# Designing a minibinder for GSK3-beta interaction protein

The target is GSK3-beta interaction protein from Microplitis.

Target sequence: MIHEEKVLDENEWKIEAQAIINDVKNHVLEINISHKLPSTNNKIYLNLTTLEGFKYTIEVSSAGFSIIADQHDTITNTRTQVFETPYGLLDSISEKYRESFGNDLIDKLNNLSDS

Starting minibinder sequence: SLDEVLALLDRLAEGSQAFAEVRDLLYAVRAELQRGGSASERRARFRALIRRAREQRAKVNANPNLTPAERDALVDALNYGINLSDQGIDALSQ

Folding the sequences together gives this model.
Amino acid sequence: MIHEEKVLDENEWKIEAQAIINDVKNHVLEINISHKLPSTNNKIYLNLTTLEGFKYTIEVSSAGFSIIADQHDTITNTRTQVFETPYGLLDSISEKYRESFGNDLIDKLNNLSDS
Amino acid sequence: SLDEVLALLDRLAEGSQAFAEVRDLLYAVRAELQRGGSASERRARFRALIRRAREQRAKVNANPNLTPAERDALVDALNYGINLSDQGIDALSQ
Repeated sequence: MIHEEKVLDENEWKIEAQAIINDVKNHVLEINISHKLPSTNNKIYLNLTTLEGFKYTIEVSSAGFSIIADQHDTITNTRTQVFETPYGLLDSISEKYRESFGNDLIDKLNNLSDS
Repeated sequence: SLDEVLALLDRLAEGSQAFAEVRDLLYAVRAELQRGGSASERRARFRALIRRAREQRAKVNANPNLTPAERDALVDALNYGINLSDQGIDALSQ
């Protein structure tokens, strides 16, 4: 989650990116911070492989989340629309993410209400 | 489905303000998904719901009275609401 009211430094971006990775890692094949693309005080790059096997580079900044390449560790001049959340981005590009995430939620809520 | 999630949240909300607040947000998302109106107005309302969900998620993550299982489920429900609101915006844009 990125708040527009806060300016994050490079270390805070890494902490935020890792928290996002931990929240979605069970619903993708791979998501990690790019080691080849430099992070800065205003953006960080993630490498994503969806459950379908599609690969992407994601730019994360105060503006939000956008896909900037259809392969890992790559920057292009082309950028998708900016999503406010990583979940909106994943939902738009991965049908298997949508299926995995929704079923998990119902299971979690059922387990809590069965007490 | 959203209706299934809401039914489960209704039960959990009887004993928990945290679940009640998330339930109320998801009811607001359902109402907006069913609502007509101009694309501009609907887009603004969905974005307001996303902002609200992000604020509630921060509150859930900071709440010391939740078990890990409760926190996990509440965060997922809020993310589901954000996801549905984004889908609503995408439908307005084609």

All structures and binding changes here are computed by a model, not measured.

1. Do R47N and R54I undermine the starting design's predicted binding? No, this candidate keeps pace. Binder R54, on helix 3, loses its salt bridge to target E84, and the new N47 only grazes that glutamate. Meanwhile, binder Y80 settles against target F101. The bridge seems dispensable in this pose, but with no gain, the starting sequence remains the working design, the one each new candidate is built from and compared with.

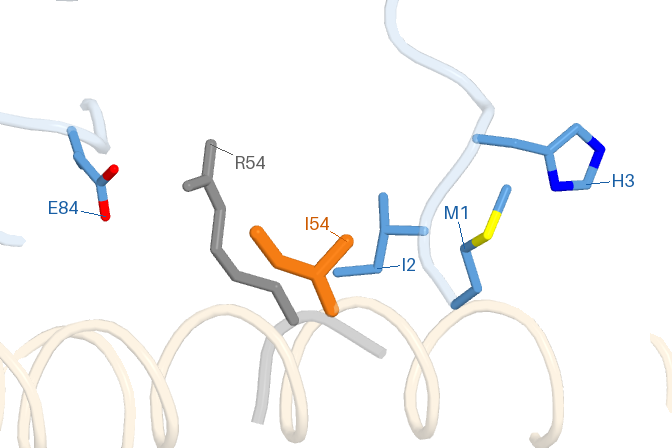
R54I is shown with the old side chain in gray, the new one in orange, and target M1, I2, H3 and E84 in blue. Here and below, any dashes link polar atoms that lie close in one sampled model; a bond that most other predictions lack is treated as absent in the text.

2. After F19L, R47A and Q87Y, does predicted binding go down? No, it stays level. At binder position 87, a hydrogen bond to target D91 gives way to a tyrosine lying against D91, S92 and R98. F19L gives up contact with target L112, and position 47 has no lasting partner before or after. Gains and losses may cancel, or each may be small. None of the swaps is kept.

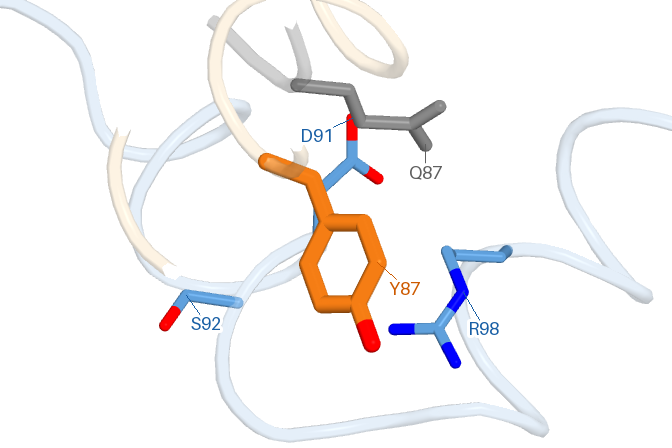
Q87Y is shown with target D91, S92 and R98.

3. Can a candidate with R57Q and A77Y out-bind the working design? No, it is predicted to fall far short. The model cannot place it reliably, so there are no new contacts to read. In the working design, binder R57 has no regular partner, while A77 sits just within reach of target L105. A plausible reading is that tyrosine is too bulky for that gap.

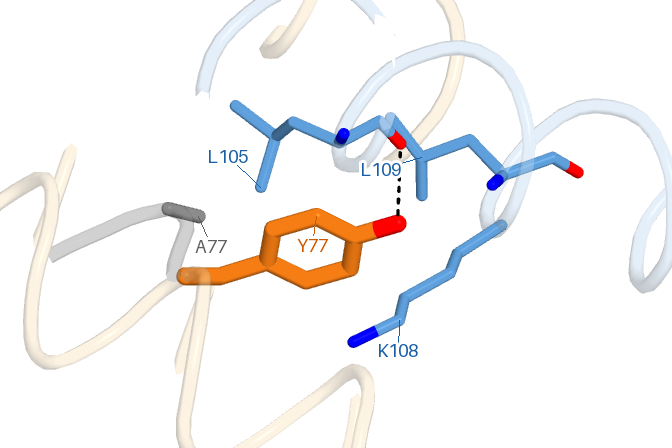
A77Y is shown with target L105, K108 and L109.

4. Do A77G and I82V undermine what the working design does well? No, predicted binding keeps pace. Both swaps trim helix 4: G77 brushes target L105 as alanine did, and V82 comes lightly against target Y87. Elsewhere, binder R47 and R57 form salt bridges to target E84 and D23, respectively. These added contacts bring no clear benefit, and the working design stays.

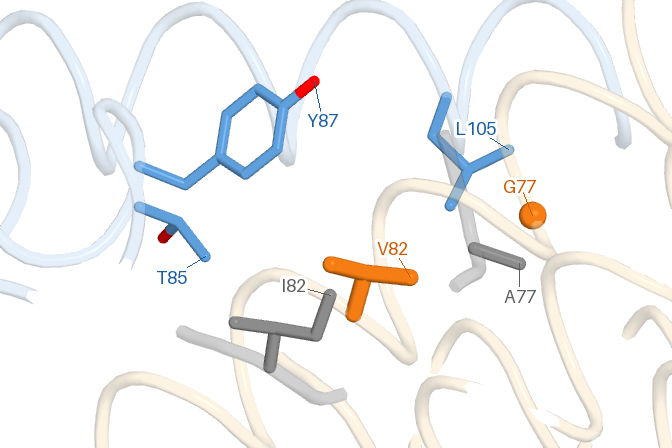
I82V and A77G are shown with target T85, Y87 and L105.

5. With L8V, A73F and A77M, does modelled binding drop? Yes, steeply, and no dependable pose emerges. In the working design, binder L8 rests against target I106, L109 and N110, while the two alanines skim the same target helix. Shortening the leucine could remove useful packing, and enlarging the alanines could hold the helices apart, but these effects cannot be separated here.

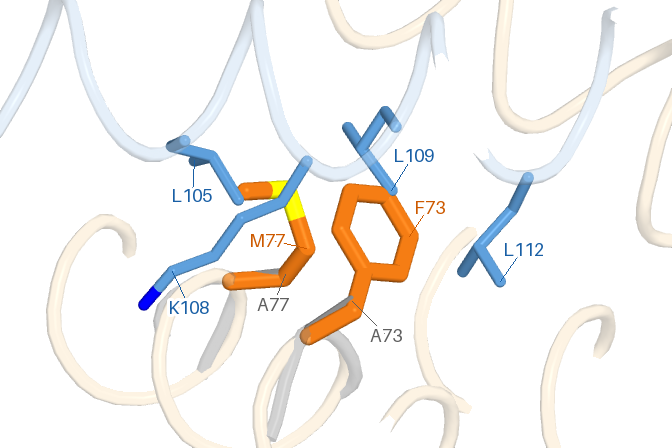
A73F and A77M are laid onto the earlier design's pose, with target L105, K108, L109 and L112.

6. Can V5Y, L12F and R57Q together beat the working design? No, predicted binding falls short. On helix 1, Y5 reaches target L109 as well as L105, and F12 keeps the leucine's partners. Position 57 stays unengaged. However, binder E4 loses target I106, binder L8 loses target N110, and the bridge from binder R54 breaks. The larger rings may disturb how their neighbors sit.

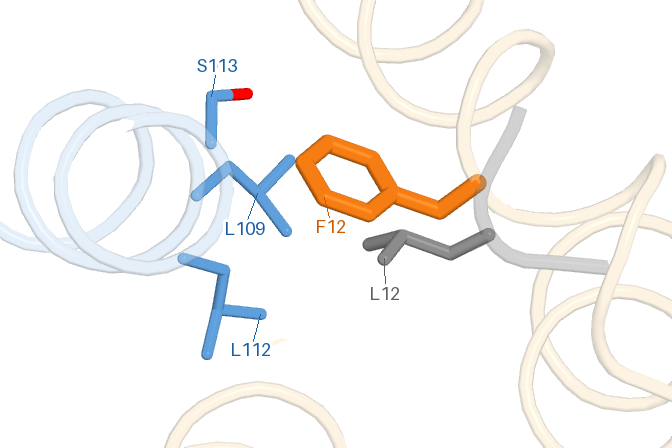
L12F is shown with target L109, L112 and S113.

7. Do L9V and A73G weaken the working design's predicted hold? No, the candidate keeps pace. The shorter V9 retains only a light touch on target L109, and G73 stays in glancing contact with that helix. Binder F19 now leans on target L109, perhaps making up for the smaller valine. The trimming is tolerated but is not carried forward.

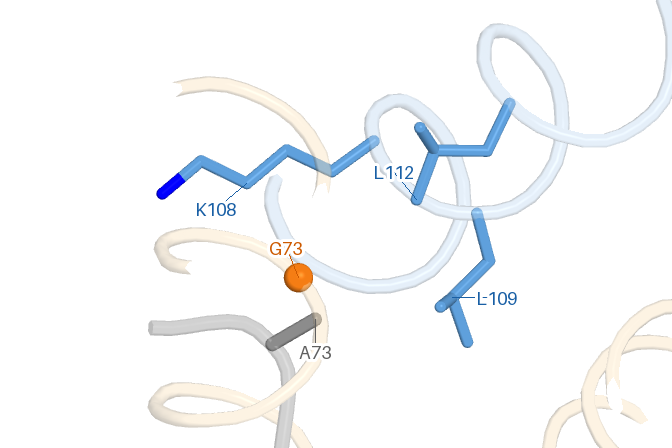
A73G is shown with target K108, L109 and L112.

8. After R11E, A53M and D86W, does predicted binding go down? No, it rises sharply, and this becomes the working design. Binder D86 had no stable partner, whereas tryptophan lays its broad ring against target T85 and P86 and hydrogen-bonds to D23. The pose shifts: binder R43 and R47 pair with target E84, and R54 leaves E84 for E16. Position 11 still only grazes the target and position 53 stays clear, so W86 is the likeliest contributor, though it is not tested alone.

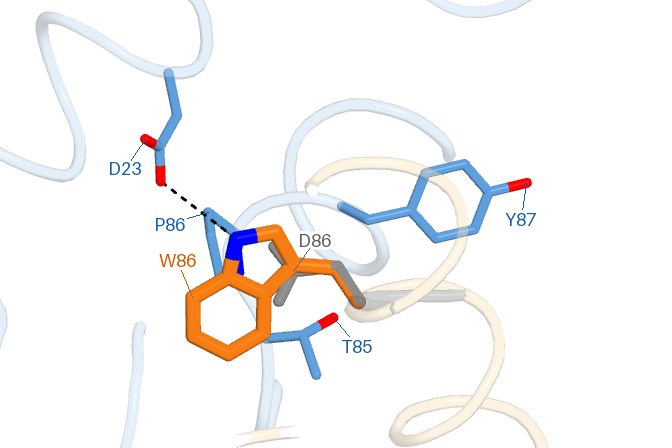
D86W is shown with target D23, T85, P86 and Y87, with the old binder laid onto the new pose.

9. Can the candidate carrying E11D, F19V and N83D out-bind the new working design? No, the prediction is a tie. Binder D83 preserves the asparagine's hydrogen bond to target Y97 and its packing against F101, as their similar shapes would suggest. D11 and V19 drop out of contact, while binder A73 closes on target L112, formerly F19's partner. The working design is unchanged.

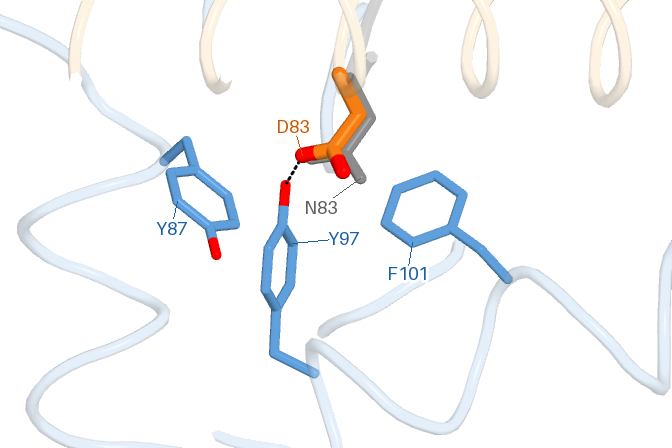
N83D is shown with target Y87, Y97 and F101.

10. Do L8Q, R54K and Q87E undermine the working design? Yes, predicted binding suffers badly. Polar Q8 hydrogen-bonds to target N110 but lets go of hydrophobic I106. K54, though still positive, keeps neither of the arginine's bridges to target E16 and D23. E87 brings a negative charge close to target D91, and the pose shifts. Any of the three swaps could contribute to the loss.

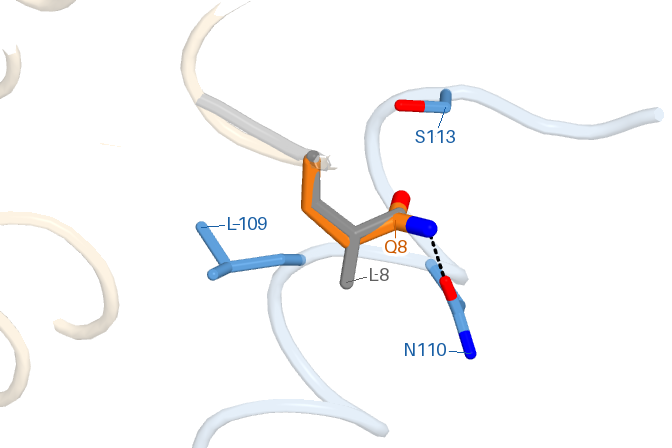
L8Q is shown with target L109, N110 and S113, with the old binder laid onto the new pose.

11. With S1P and Y80W, does modelled binding fall? No, it goes up, and both swaps join the working design. Binder Y80 lay against target G102 and L105, and the larger tryptophan covers F101 as well. Proline at position 1 merely brushes target I106, as serine did. Wider hydrophobic coverage by W80 is the probable explanation, and the gain comes even though binder W86 loses its hydrogen bond to target D23.

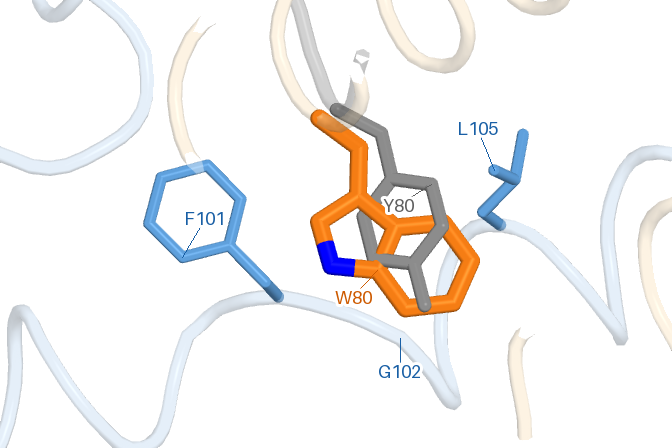
Y80W is shown with target F101, G102 and L105.

12. Can A44R, W86M and Q87R improve on that design? No, predicted binding falls far short. Binder W86 spans target T85, P86 and Y87, but the slimmer methionine misses P86. R87 gives up the glutamine's contact with target Y87, and position 44 remains unengaged. Binder D90 gains hydrogen bonds to target T85, which apparently cannot replace the lost packing.

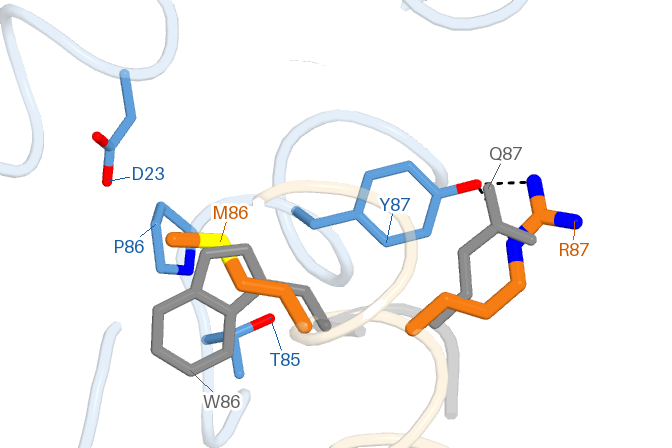
W86M and Q87R are shown with target D23, T85, P86 and Y87.

13. Do R54I, A77V and N79S erode the working design's predicted binding? Yes, severely. Isoleucine cannot form R54's salt bridges to target E16 and D23, and the short S79 loses the hydrogen bond to the backbone of target N22. V77 adds contact with target L109, and the pose shifts. R54I was tolerated in the first candidate, but the arginine then had a different partner, so its value seems to depend on the pose.

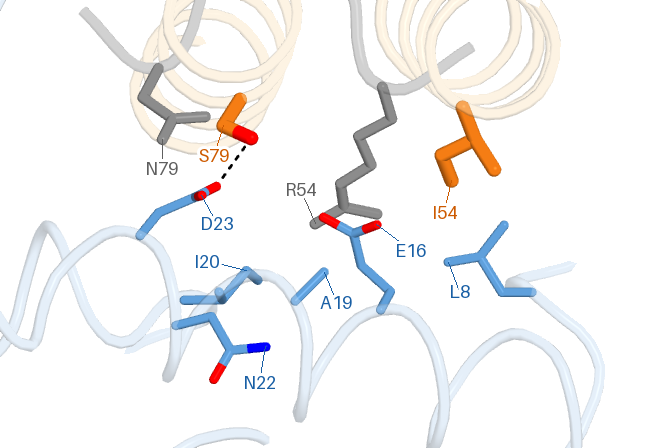
R54I and N79S are shown with target L8, E16, A19, I20, N22 and D23.

14. After E4D and E41K, does predicted binding go down? Yes, it does. Binder E4 rests against target I106, which aspartate, one carbon shorter, scarcely reaches. Position 41 makes no lasting contact with either charge. Lost packing on helix 1 may be responsible, although binder D90 also rearranges its contacts and a longer-range effect of the charge reversal cannot be excluded.

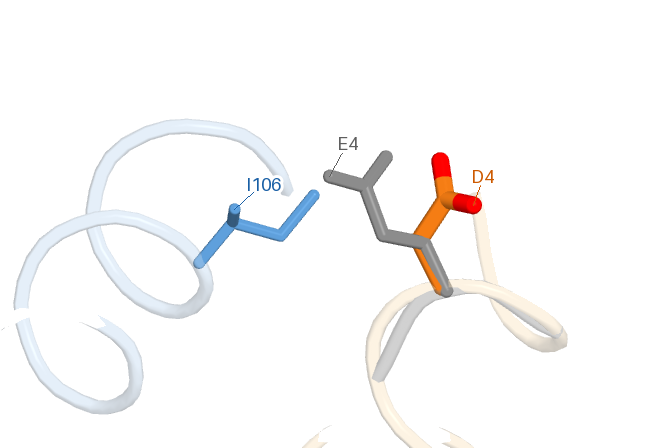
E4D is shown with target I106.

15. Can a candidate with E11D, R43F and N79Q bind more tightly than the working design? No, it is predicted to be far weaker. Q79 keeps the hydrogen bond to the backbone of target N22 and adds one to N26. But F43 cannot bridge to target E84, and binder R47 and I89 lose that residue too. Since E11D appeared in an earlier tie, the unravelling around E84 is the stronger suspect.

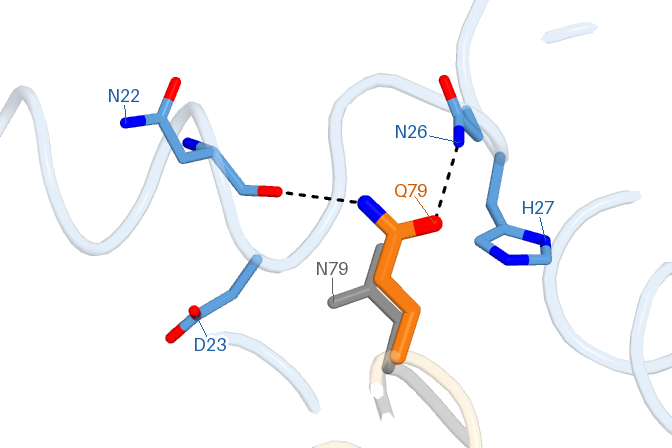
N79Q is shown with target N22, D23, N26 and H27.

16. Do L12N, A44Y and Q87W undermine the modelled binding? Yes, by a wide margin. Binder L12 nestles against target L109 and L112, whereas polar asparagine only skims them. Y44 finds no partner, and W87 keeps the contact with target Y87 while binder D90 loses it. Taking a hydrophobic partner away from two leucines is a likely cost, though the bulk of W87 may also matter.

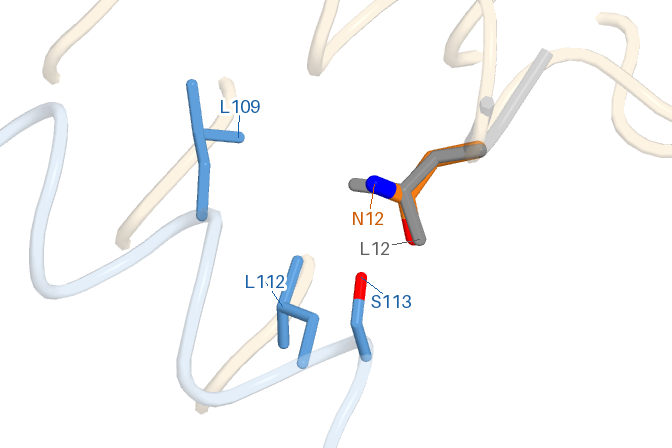
L12N is shown with target L109, L112 and S113.

17. With R54W and I89N, does predicted binding decline? Yes, sharply. W54 keeps none of the arginine's contacts with target E16, A19 and D23, and N89 loses the isoleucine's packing against target E84 and T85. The pose shifts, and binder R43 and R57 lose their salt bridges too. Size alone seems no substitute for a well-placed charge at position 54, although I89N may share the blame.

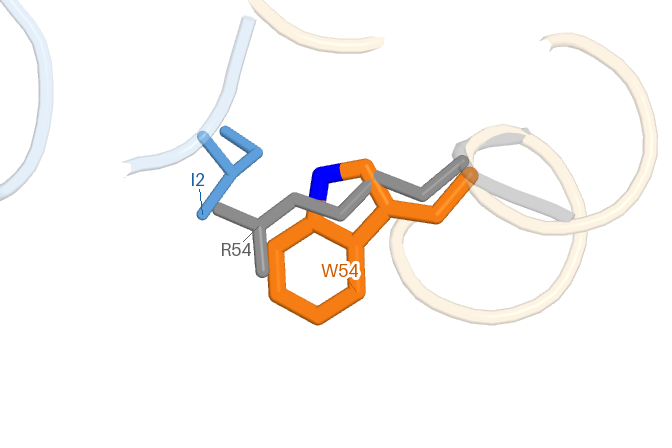
R54W is shown with target I2, with the old binder laid onto the new pose.

18. Can L9I, R51Q and R57I outdo the working design? No, predicted binding falls far below it. I9 still meets target L109, though binder L12 loses that contact, and R51Q removes only a faint touch on target E4. The clearest change is at binder position 57, where isoleucine abandons both the packing against target N22 and the bridge to D23. That suggests the acidic patch benefits from a second arginine.

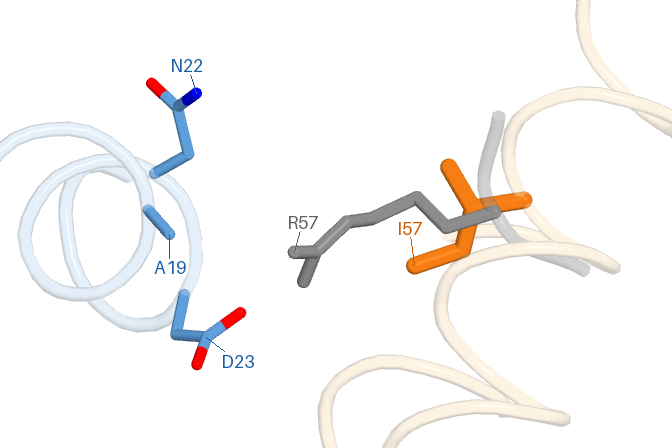
R57I is shown with target A19, N22 and D23.

19. Do A73M and D76W undercut what the working design does well? Yes, predicted binding is far weaker. Both larger side chains find partners: M73 lies against target K108, L109 and L112, and W76 against target N26, H27, D104 and K108. Removing binder D76 ends its like-charge encounter with target D104, but also its salt bridge to K108, and binder L12 slips off target L109. The lost bridge and possible crowding may outweigh the added packing.

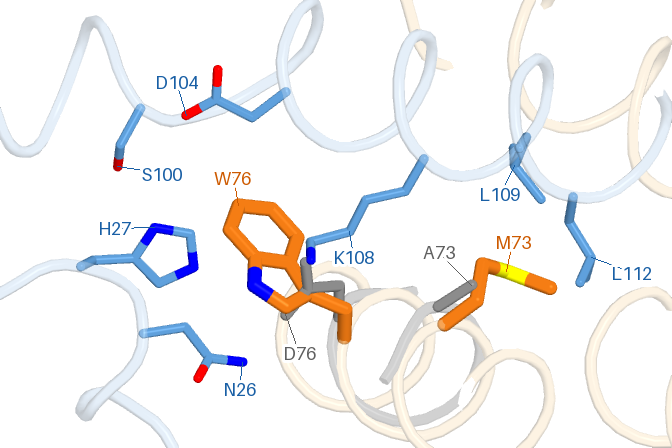
D76W and A73M are shown with target N26, H27, S100, D104, K108, L109 and L112.

The best design overall is candidate 11, which carries S1P, R11E, A53M, Y80W and D86W. It is predicted to bind far better than the starting design, and its interface is modelled with confidence.

Final sequence: PLDEVLALLDELAEGSQAFAEVRDLLYAVRAELQRGGSASERRARFRALIRRMREQRAKVNANPNLTPAERDALVDALNWGINLSWQGIDALSQ

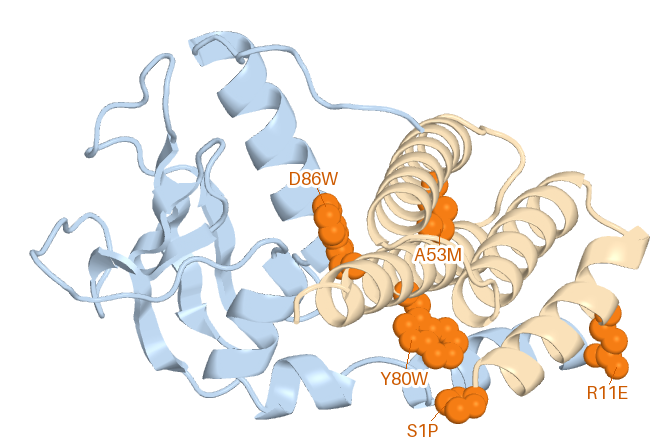
The whole final complex is shown with the target in pale blue, the binder in pale orange, and side chains that differ from the start as orange spheres.

So what does this target want from a binder? The predictions favor hydrophobic cover along the target helix bearing L105, I106, L109 and L112. Binder V5, L8, L9 and L12 provide it with aliphatic side chains, helped by the reach of E4. Small residues suit binder positions 73 and 77, where glycine is tolerated and every candidate with something larger than alanine fares much worse. Tryptophan is favored at two sites on helix 4: position 80, over target F101, G102 and L105, and position 86, over target T85, P86 and Y87.

Around that packing, the predictions favor complementary charges. In the final pose, binder R43 and R47 pair with target E84, R54 with target E16 and D23, and R57 with target D23, while binder D72 and D76 pair with target K108. Binder N79 and N83 add hydrogen bonds to the target's N22 backbone and Y97. Binder positions 11 and 19 appear more forgiving, and position 83 accepts aspartate.

Because the swaps come in groups, the warnings are inferences. The predictions argue against polar replacements for binder L8, L12 or I89, against bulk at positions 73 and 77, and against giving up W86 or the final pose's salt bridges, even when the candidate gains other contacts in return.